# A nanobody against a DUF6457 domain-containing protein

Target, a DUF6457 domain-containing protein from Micrococcales: MAKPPVTLQPEWTTTLRPWLERIAAQLEVDGVDLDVDRVHLMTGVVAEGVQRSMAPISAFLVGAAVARGASLEEACAAVEAISAPAETVPSAAP

Starting nanobody, numbered sequentially like the target: QVQLQESGGGLVQAGGSLRLSCAASGTDFELKPQGWYRQAPGKEREFVAAISGDDDTYYADSVKGRFTISRDNAKNTVYLQMNSLKPEDTAVYYCAVAVISPSGKFSDTYWGQGTQVTVSS

Predicted complex (target, then binder):
């Protein structure tokens, strides 16, 4: 059963955002605006198109790209573009 | 500054329909999650419907099949079409949007002031 976007869930303001704020403070992460719903959309594409176990890894790479100056939207879109479920495509003969 | 204004509420007979609107300023709804919540007197605010940044839709079980959320990005407006209304749908309906706050690192949820929907039996 799909849940609504996390930022519209009751727990966002009472529990989840404060928890994320504590992580960000502990790690001294600044200058990063994090649209968690956008990241969740991207990791969903990875989970379906590649493998669920790679969703956290893709998020880490997006974070690295953002830290180097990419916009979150650009980084997520780039990952999605290479991660969408593959159509049946004949492989090249060896 | 994000501001949300609901409209379209009112008094309606059971079985009737209403369409709520939520106009936004200070942000675009495009690519942003937006939702509708409601609060009846003496009850906690409860989830009604949401639309994700990529237009996936979500509904509480109590409204599924009767309510439809949609948006018009050109008008920066999100709608809740409410059909087959029941007295139990009587509540103040609140629009919400989640966007990165000007002063924060993470999304804040912004709420409208609410619009009253009253369904008489």
């Amino acid at each position: 059963m799909a849940k609504p976007p996390v930022t519209l869930q009751p727990e966002w303001t009472t529990t989840l955002r404060p928890w994320l704020e504590r992580i960000a403070a502990q790690l001294e992460v600044d200058g990063v605006d994090l649209d968690v719903d956008r990241v969740h959309l991207m990791t969903g594409v990875v989970a379906e198109g590649v493998q669920r176990s790679m969703a956290p890894i893709s998020a880490f790479l997006v974070g690295a790209a953002v830290a180097r100056g990419a916009s979150l939207e650009e980084a997520c879109a780039a990952v999605e573009a290479i991660s969408a479920p593959a159509e049946t495509v004949p492989s090249a003969a060896p | 500054q994000v501001q949300l204004q609901e409209s379209g509420g009112g008094l309606v007979q059971a079985g009737g329909s209403l369409r709520l609107s939520c106009a936004a300023s200070g942000t675009d709804f495009e690519l942003k999650p937006q939702g509708w919540y409601r609060q009846a007197p003496g009850k906690e605010r409860e989830f009604v419907a949401a639309i994700s940044g990529d237009d996936d839709t979500y509904y509480a079980d109590s409204v599924k099949g009767r309510f439809t959320i949609s948006r018009d990005n050109a008008k920066n407006t999100v709608y809740l079409q409410m059909n087959s209304l029941k007295p139990e749908d009587t509540a103040v309906y609140y629009c919400a949007v989640a966007v990165i706050s000007p002063s924060g690192k993470f999304s804040d949820t912004y709420w409208g002031q609410g619009t009253q929907v009253t369904v008489s039996s």

All structures and effects on binding described here were computed, not measured.

## CDR3 and its neighboring loops

Provided Q34M, I100V, F106E and D108I were present, the binder's predicted hold on the target loosened. No reliable pose emerged. Binder F106 had nestled among target W12, R17, L20, E21, A24 and L34, a largely nonpolar site that probably suited glutamate poorly, although the four substitutions could not be separated.

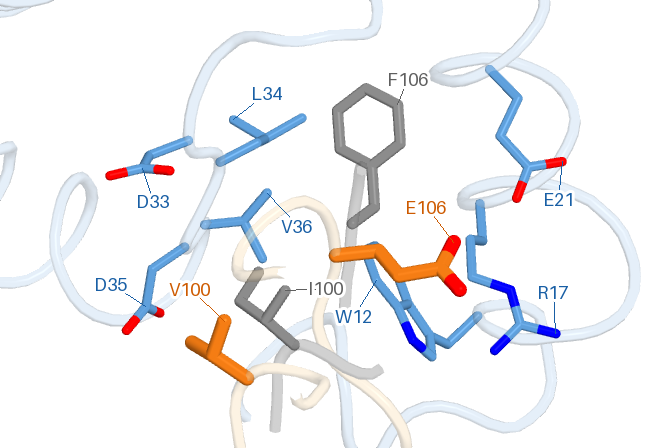
F106E and I100V near target W12, R17 and L34, with old side chains gray, new ones orange and target residues blue. Here and below, any dashes link polar atoms that lie close in one sampled model; the text counts only contacts that most of the models share.

The predicted outcome for P33S, G53S, D54N and K105L was a large gain, making this the working design. Binder S33 and S53 added hydrogen bonds to target D37 and D35, while N54 lay against target R38 instead of L41. Binder L105 kept the lysine's contact with target D30 and its backbone hydrogen bond with L34. Small hydroxyl groups plausibly suited the two aspartates, but no single substitution could be credited.

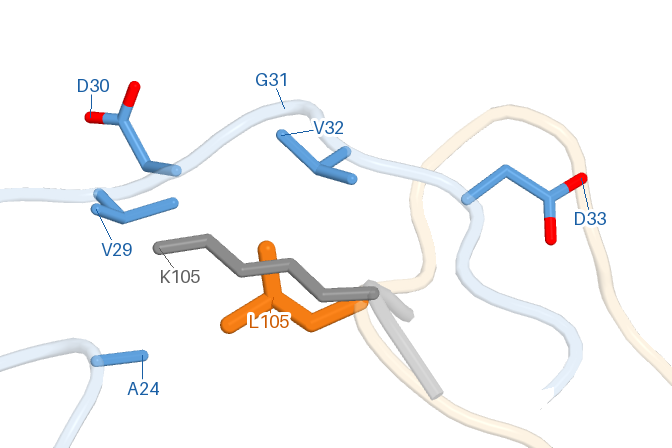
K105L beside target V29, D30 and V32.

Introduced into the working design, S33L, Q34V, S53R and L105I gave a severely compromised predicted affinity. The complex could not be modelled with confidence. Both serines that had bonded to the target's aspartates were gone, which offered one possible explanation.

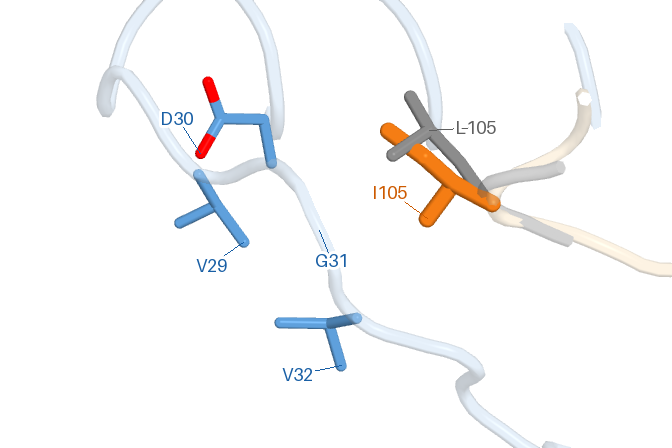
L105I beside target V29, D30 and V32.

When G35L, G104M, F106W and S107D were introduced, the modelled complex was much weaker. Again no dependable pose was found. The binder's two glycines had only grazed target L8 and V32, yet larger residues there may have crowded the binder or strained its backbone.

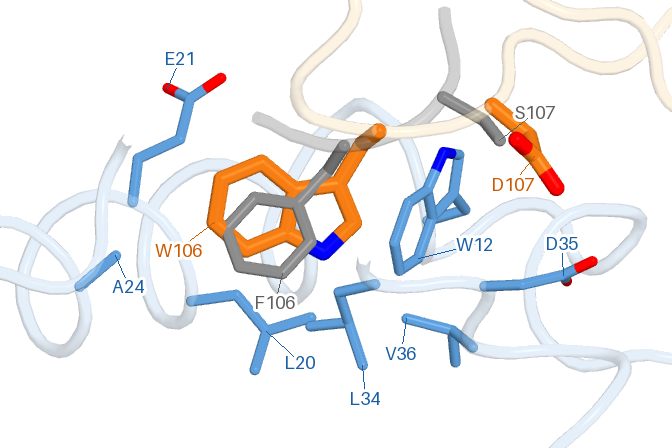
F106W and S107D near target W12, L20 and L34.

## CDR2 and the helix bearing target L41

Set against the working design, S52M with D56V was predicted to be equivalent, and the pair was not kept. Methionine reached target D37, R38 and L41, where serine had just brushed L41, and valine preserved the aspartate's contact with L41. However, binder K32 and N54 lost touch with target D35 and R38, perhaps cancelling the benefit.

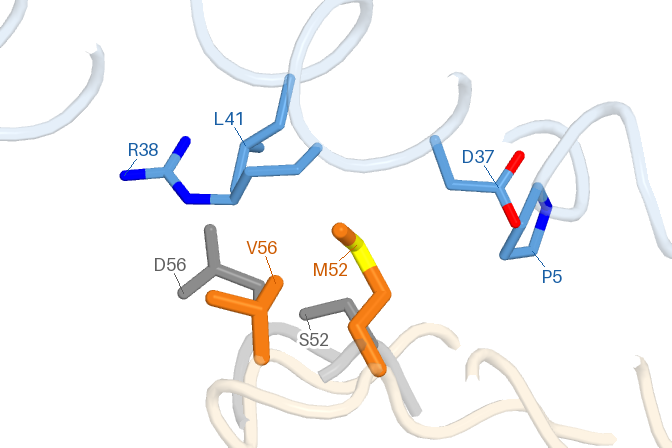
S52M and D56V near target P5, D37, R38 and L41.

## The target's acidic loop and adjoining helices

Introducing K32S, Q34V, I100K and L105S led to far looser predicted binding. Binder positions 32 and 100 retained only glancing contact with target D35 and D33, so the new lysine found no salt bridge despite the nearby acids. Binder S105 lost both the packing on target D30 and the backbone bond with L34, suggesting that CDR3 had slipped from this loop.

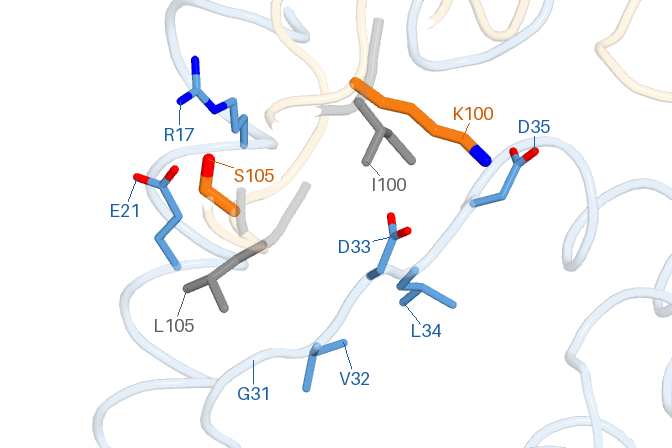
L105S and I100K near target V32, D33, L34 and D35.

With S101G and F106W present, the binder's computed hold slackened sharply. Binder position 101 made no lasting contact in either form. Tryptophan still met target R17, L20, E21 and L34 but lost W12 and A24. The larger ring probably fitted less well, though glycine could also have made CDR3 too flexible.

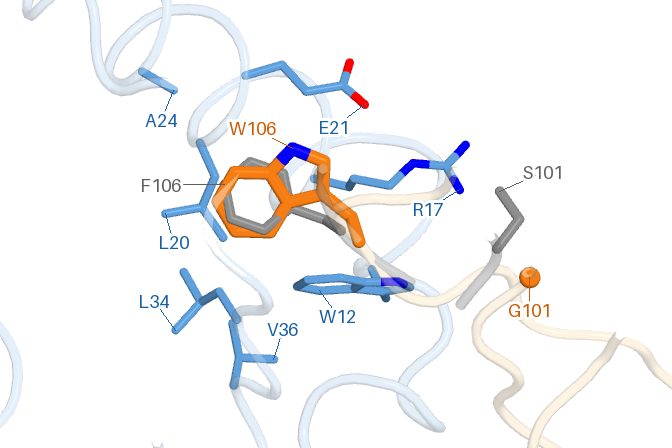
F106W and S101G, with target W12, L20, A24 and L34.

For S53Y and G104N, the expected outcome was a large loss. Tyrosine gave up the serine's hydrogen bond to target D35, instead bonding to R38 and leaning on L41, while asparagine only skimmed target V32 and D33. Binder A50 and D56 parted from target P5 and L41. A new salt bridge from binder K32 to target D35 apparently did not compensate for this rearrangement.

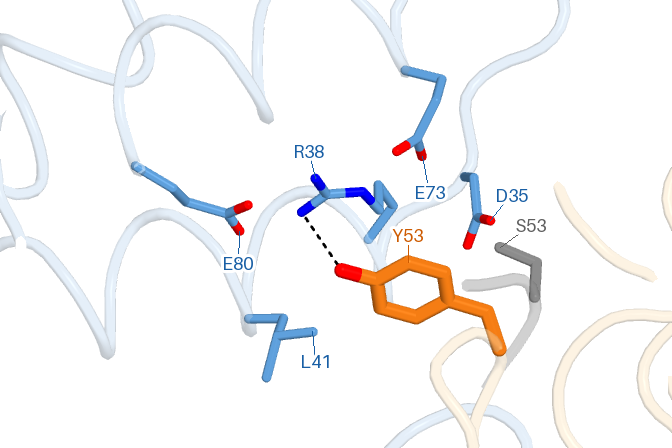
S53Y near target D35, R38 and L41.

Placed in the binder, G104F and L105Y gave a greatly reduced predicted affinity. Phenylalanine made little contact, while tyrosine kept the leucine's interactions and added target G31. Binder K32 again paired with target D35, but binder S53 lost its bond to that aspartate and N54 left target R38. Added bulk in CDR3 may thus have disturbed CDR2.

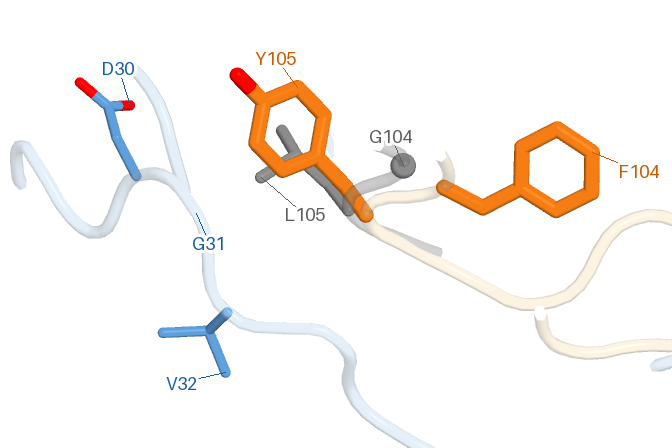
L105Y and G104F beside target D30, G31 and V32.

When A50S, S53K, D56E and F106Y were introduced, the predicted complex was far weaker. No trustworthy pose remained to explain why. The substitutions put hydroxyl groups at two largely nonpolar contacts, around target P5 and L20, and replaced the serine that had bonded to target D35.

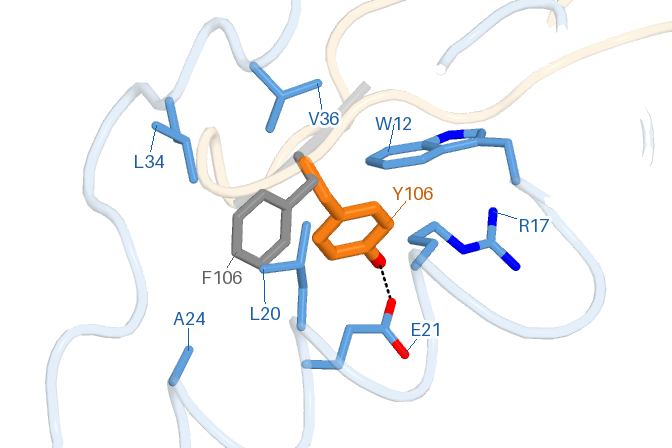
F106Y among target W12, L20, E21 and L34.

## The surfaces around target P5, L8 and R17

Compared with the working design, S52I with D56T was predicted to bind better, and the pair was carried forward. Isoleucine spanned target P5, D37 and L41, a nonpolar bridge that serine had not provided, and threonine stayed on L41 without the aspartate's charge. Binder K32 and S33 lost packing on target D35 and P5. Unlike the methionine and valine pair, this one preserved binder N54 against target R38, which may explain the difference.

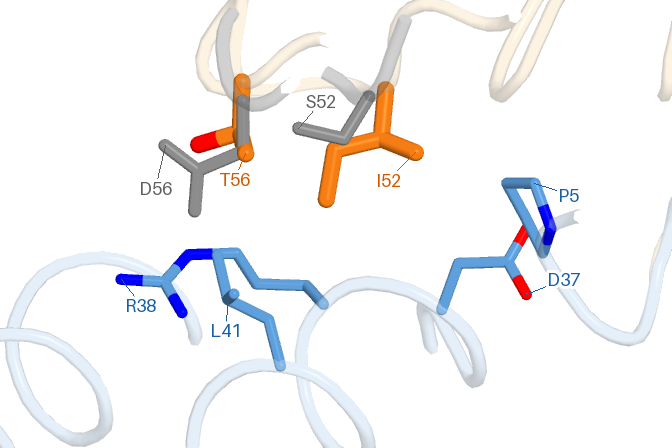
S52I and D56T near target P5, D37, R38 and L41.

Adding Q34A and D108I brought tighter predicted binding, and both entered the working design. Alanine, like glutamine, scarcely touched target L8. Isoleucine traded a salt bridge with target R17 for packing against it, as arginine's long hydrocarbon stem allows. Binder I100 packed on target D33 and L105 bonded to the backbone of target L34, although binder E30 came near the like-charged D33. The salt bridge was therefore dispensable here, and D108I had probably not caused the first design's loss by itself.

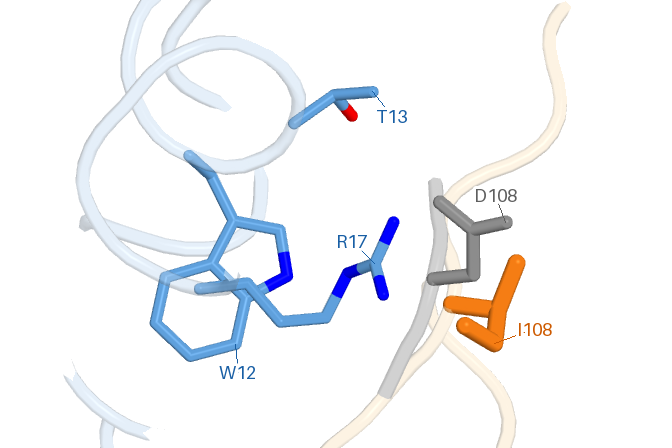
D108I near target W12, T13 and R17.

With N54F, Y58H, F106L and S107I in place, the modelled grip loosened greatly. Binder F54 left target R38, H58 hardly reached target P5, and L106 lost target W12. Binder I107 kept the backbone hydrogen bond to target W12 and added packing on T7 and W12, but this apparently could not offset the losses, which included binder S33 against target L8.

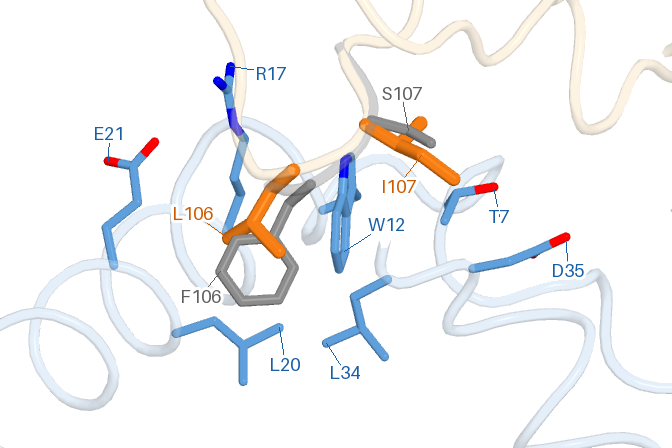
F106L and S107I near target T7, W12, R17 and L20.

The computed result for A50L and F106I was a heavy loss of affinity. Leucine reached target L8 as well as P5, but isoleucine lost target L34 and the pose shifted, separating binder Y37 from target P4 and binder I100 from target D33. Either extra bulk at position 50 or the missing ring at 106 could have displaced the binder.

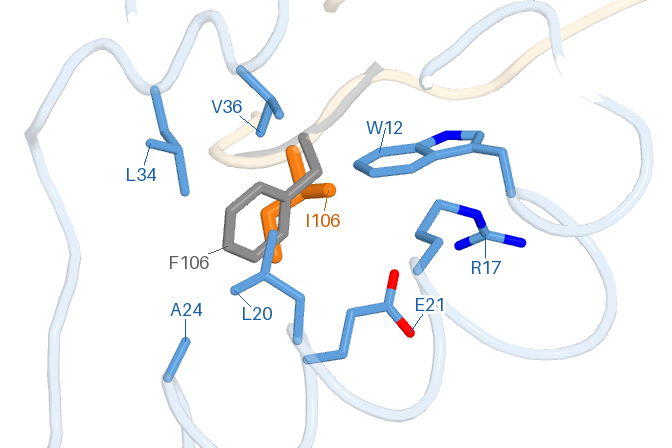
F106I among target W12, R17, L20 and L34.

Once introduced, S33I and T56Y gave a lower predicted affinity. Isoleucine touched target L8 and D37 but could not supply the serine's hydrogen bond to D37, while tyrosine merely maintained contact with target L41. Binder I100 and L105 also lost their links to target D33 and L34. The missing hydrogen bond was a plausible cause, though it was not isolated.

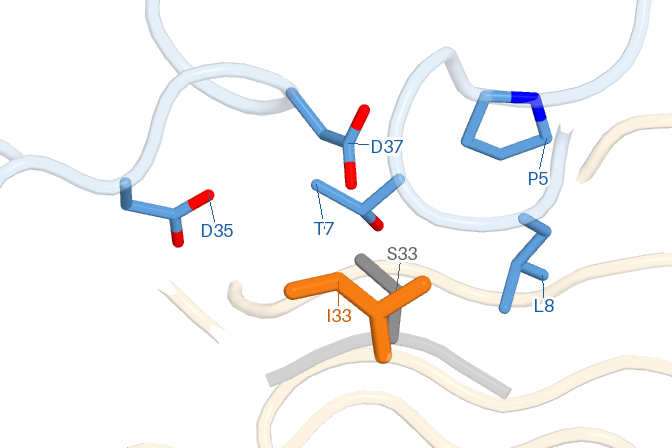
S33I near target P5, L8 and D37.

When Y58F and S107L were introduced, predicted binding was essentially no different, and the working design stood. Phenylalanine rested on target P5 as tyrosine had, suggesting that the hydroxyl mattered little. Leucine kept the backbone bond to target W12, which needs no particular side chain, and added packing on T7 and D35, while binder S33 lost target L8.

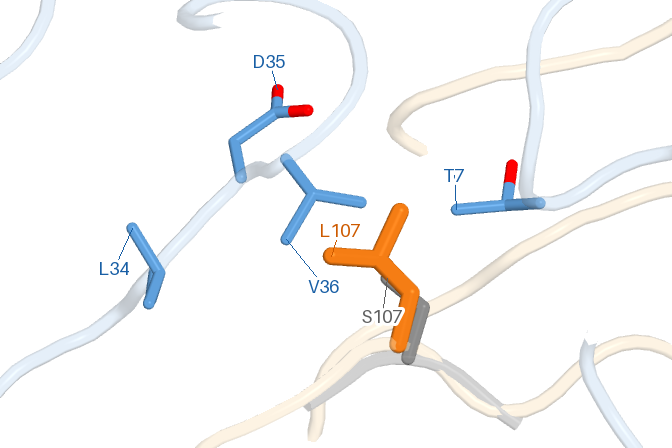
S107L near target T7, L34 and D35.

## What the target asks of a binder

The best design carried P33S, Q34A, S52I, G53S, D54N, D56T, K105L and D108I. It had a confidently modelled interface and was predicted to bind far better than the starting nanobody.

Its sequence: QVQLQESGGGLVQAGGSLRLSCAASGTDFELKSAGWYRQAPGKEREFVAAIISNDTTYYADSVKGRFTISRDNAKNTVYLQMNSLKPEDTAVYYCAVAVISPSGLFSITYWGQGTQVTVSS

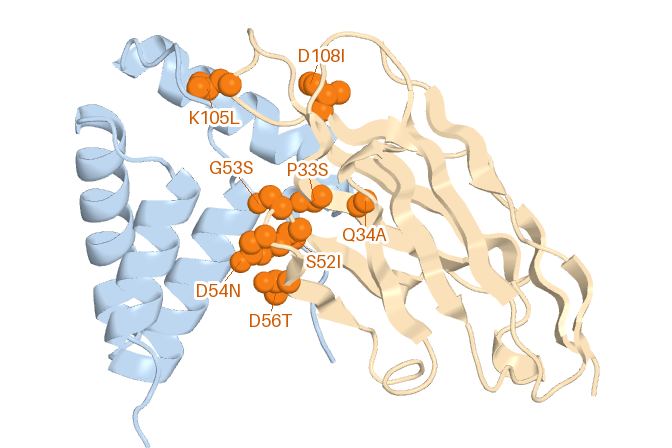
The whole final complex, with the target pale blue, the binder pale orange and side chains that differ from the start as orange spheres.

The predictions favored phenylalanine at binder position 106, among target W12, R17, L20, E21 and L34. Every design that replaced it fared worse, although each also carried other substitutions. They favored serines at binder 33 and 53 for target D37 and D35, isoleucine at 52 with threonine at 56 around target L41, asparagine at 54 against target R38, and isoleucine at 108 against target R17.

Binder Y37, F47, A50 and an aromatic ring at 58 covered the target's P4 to L8 stretch. Hydrogen bonds from binder Y37, L105, S107 and T109 engaged the target's backbone, with position 107 tolerating leucine.

The predictions argued against enlarging binder A50, S53 or G104, and against giving up the hydrogen bonds to the target's aspartates. Extra contacts were no advantage in designs that lost established ones.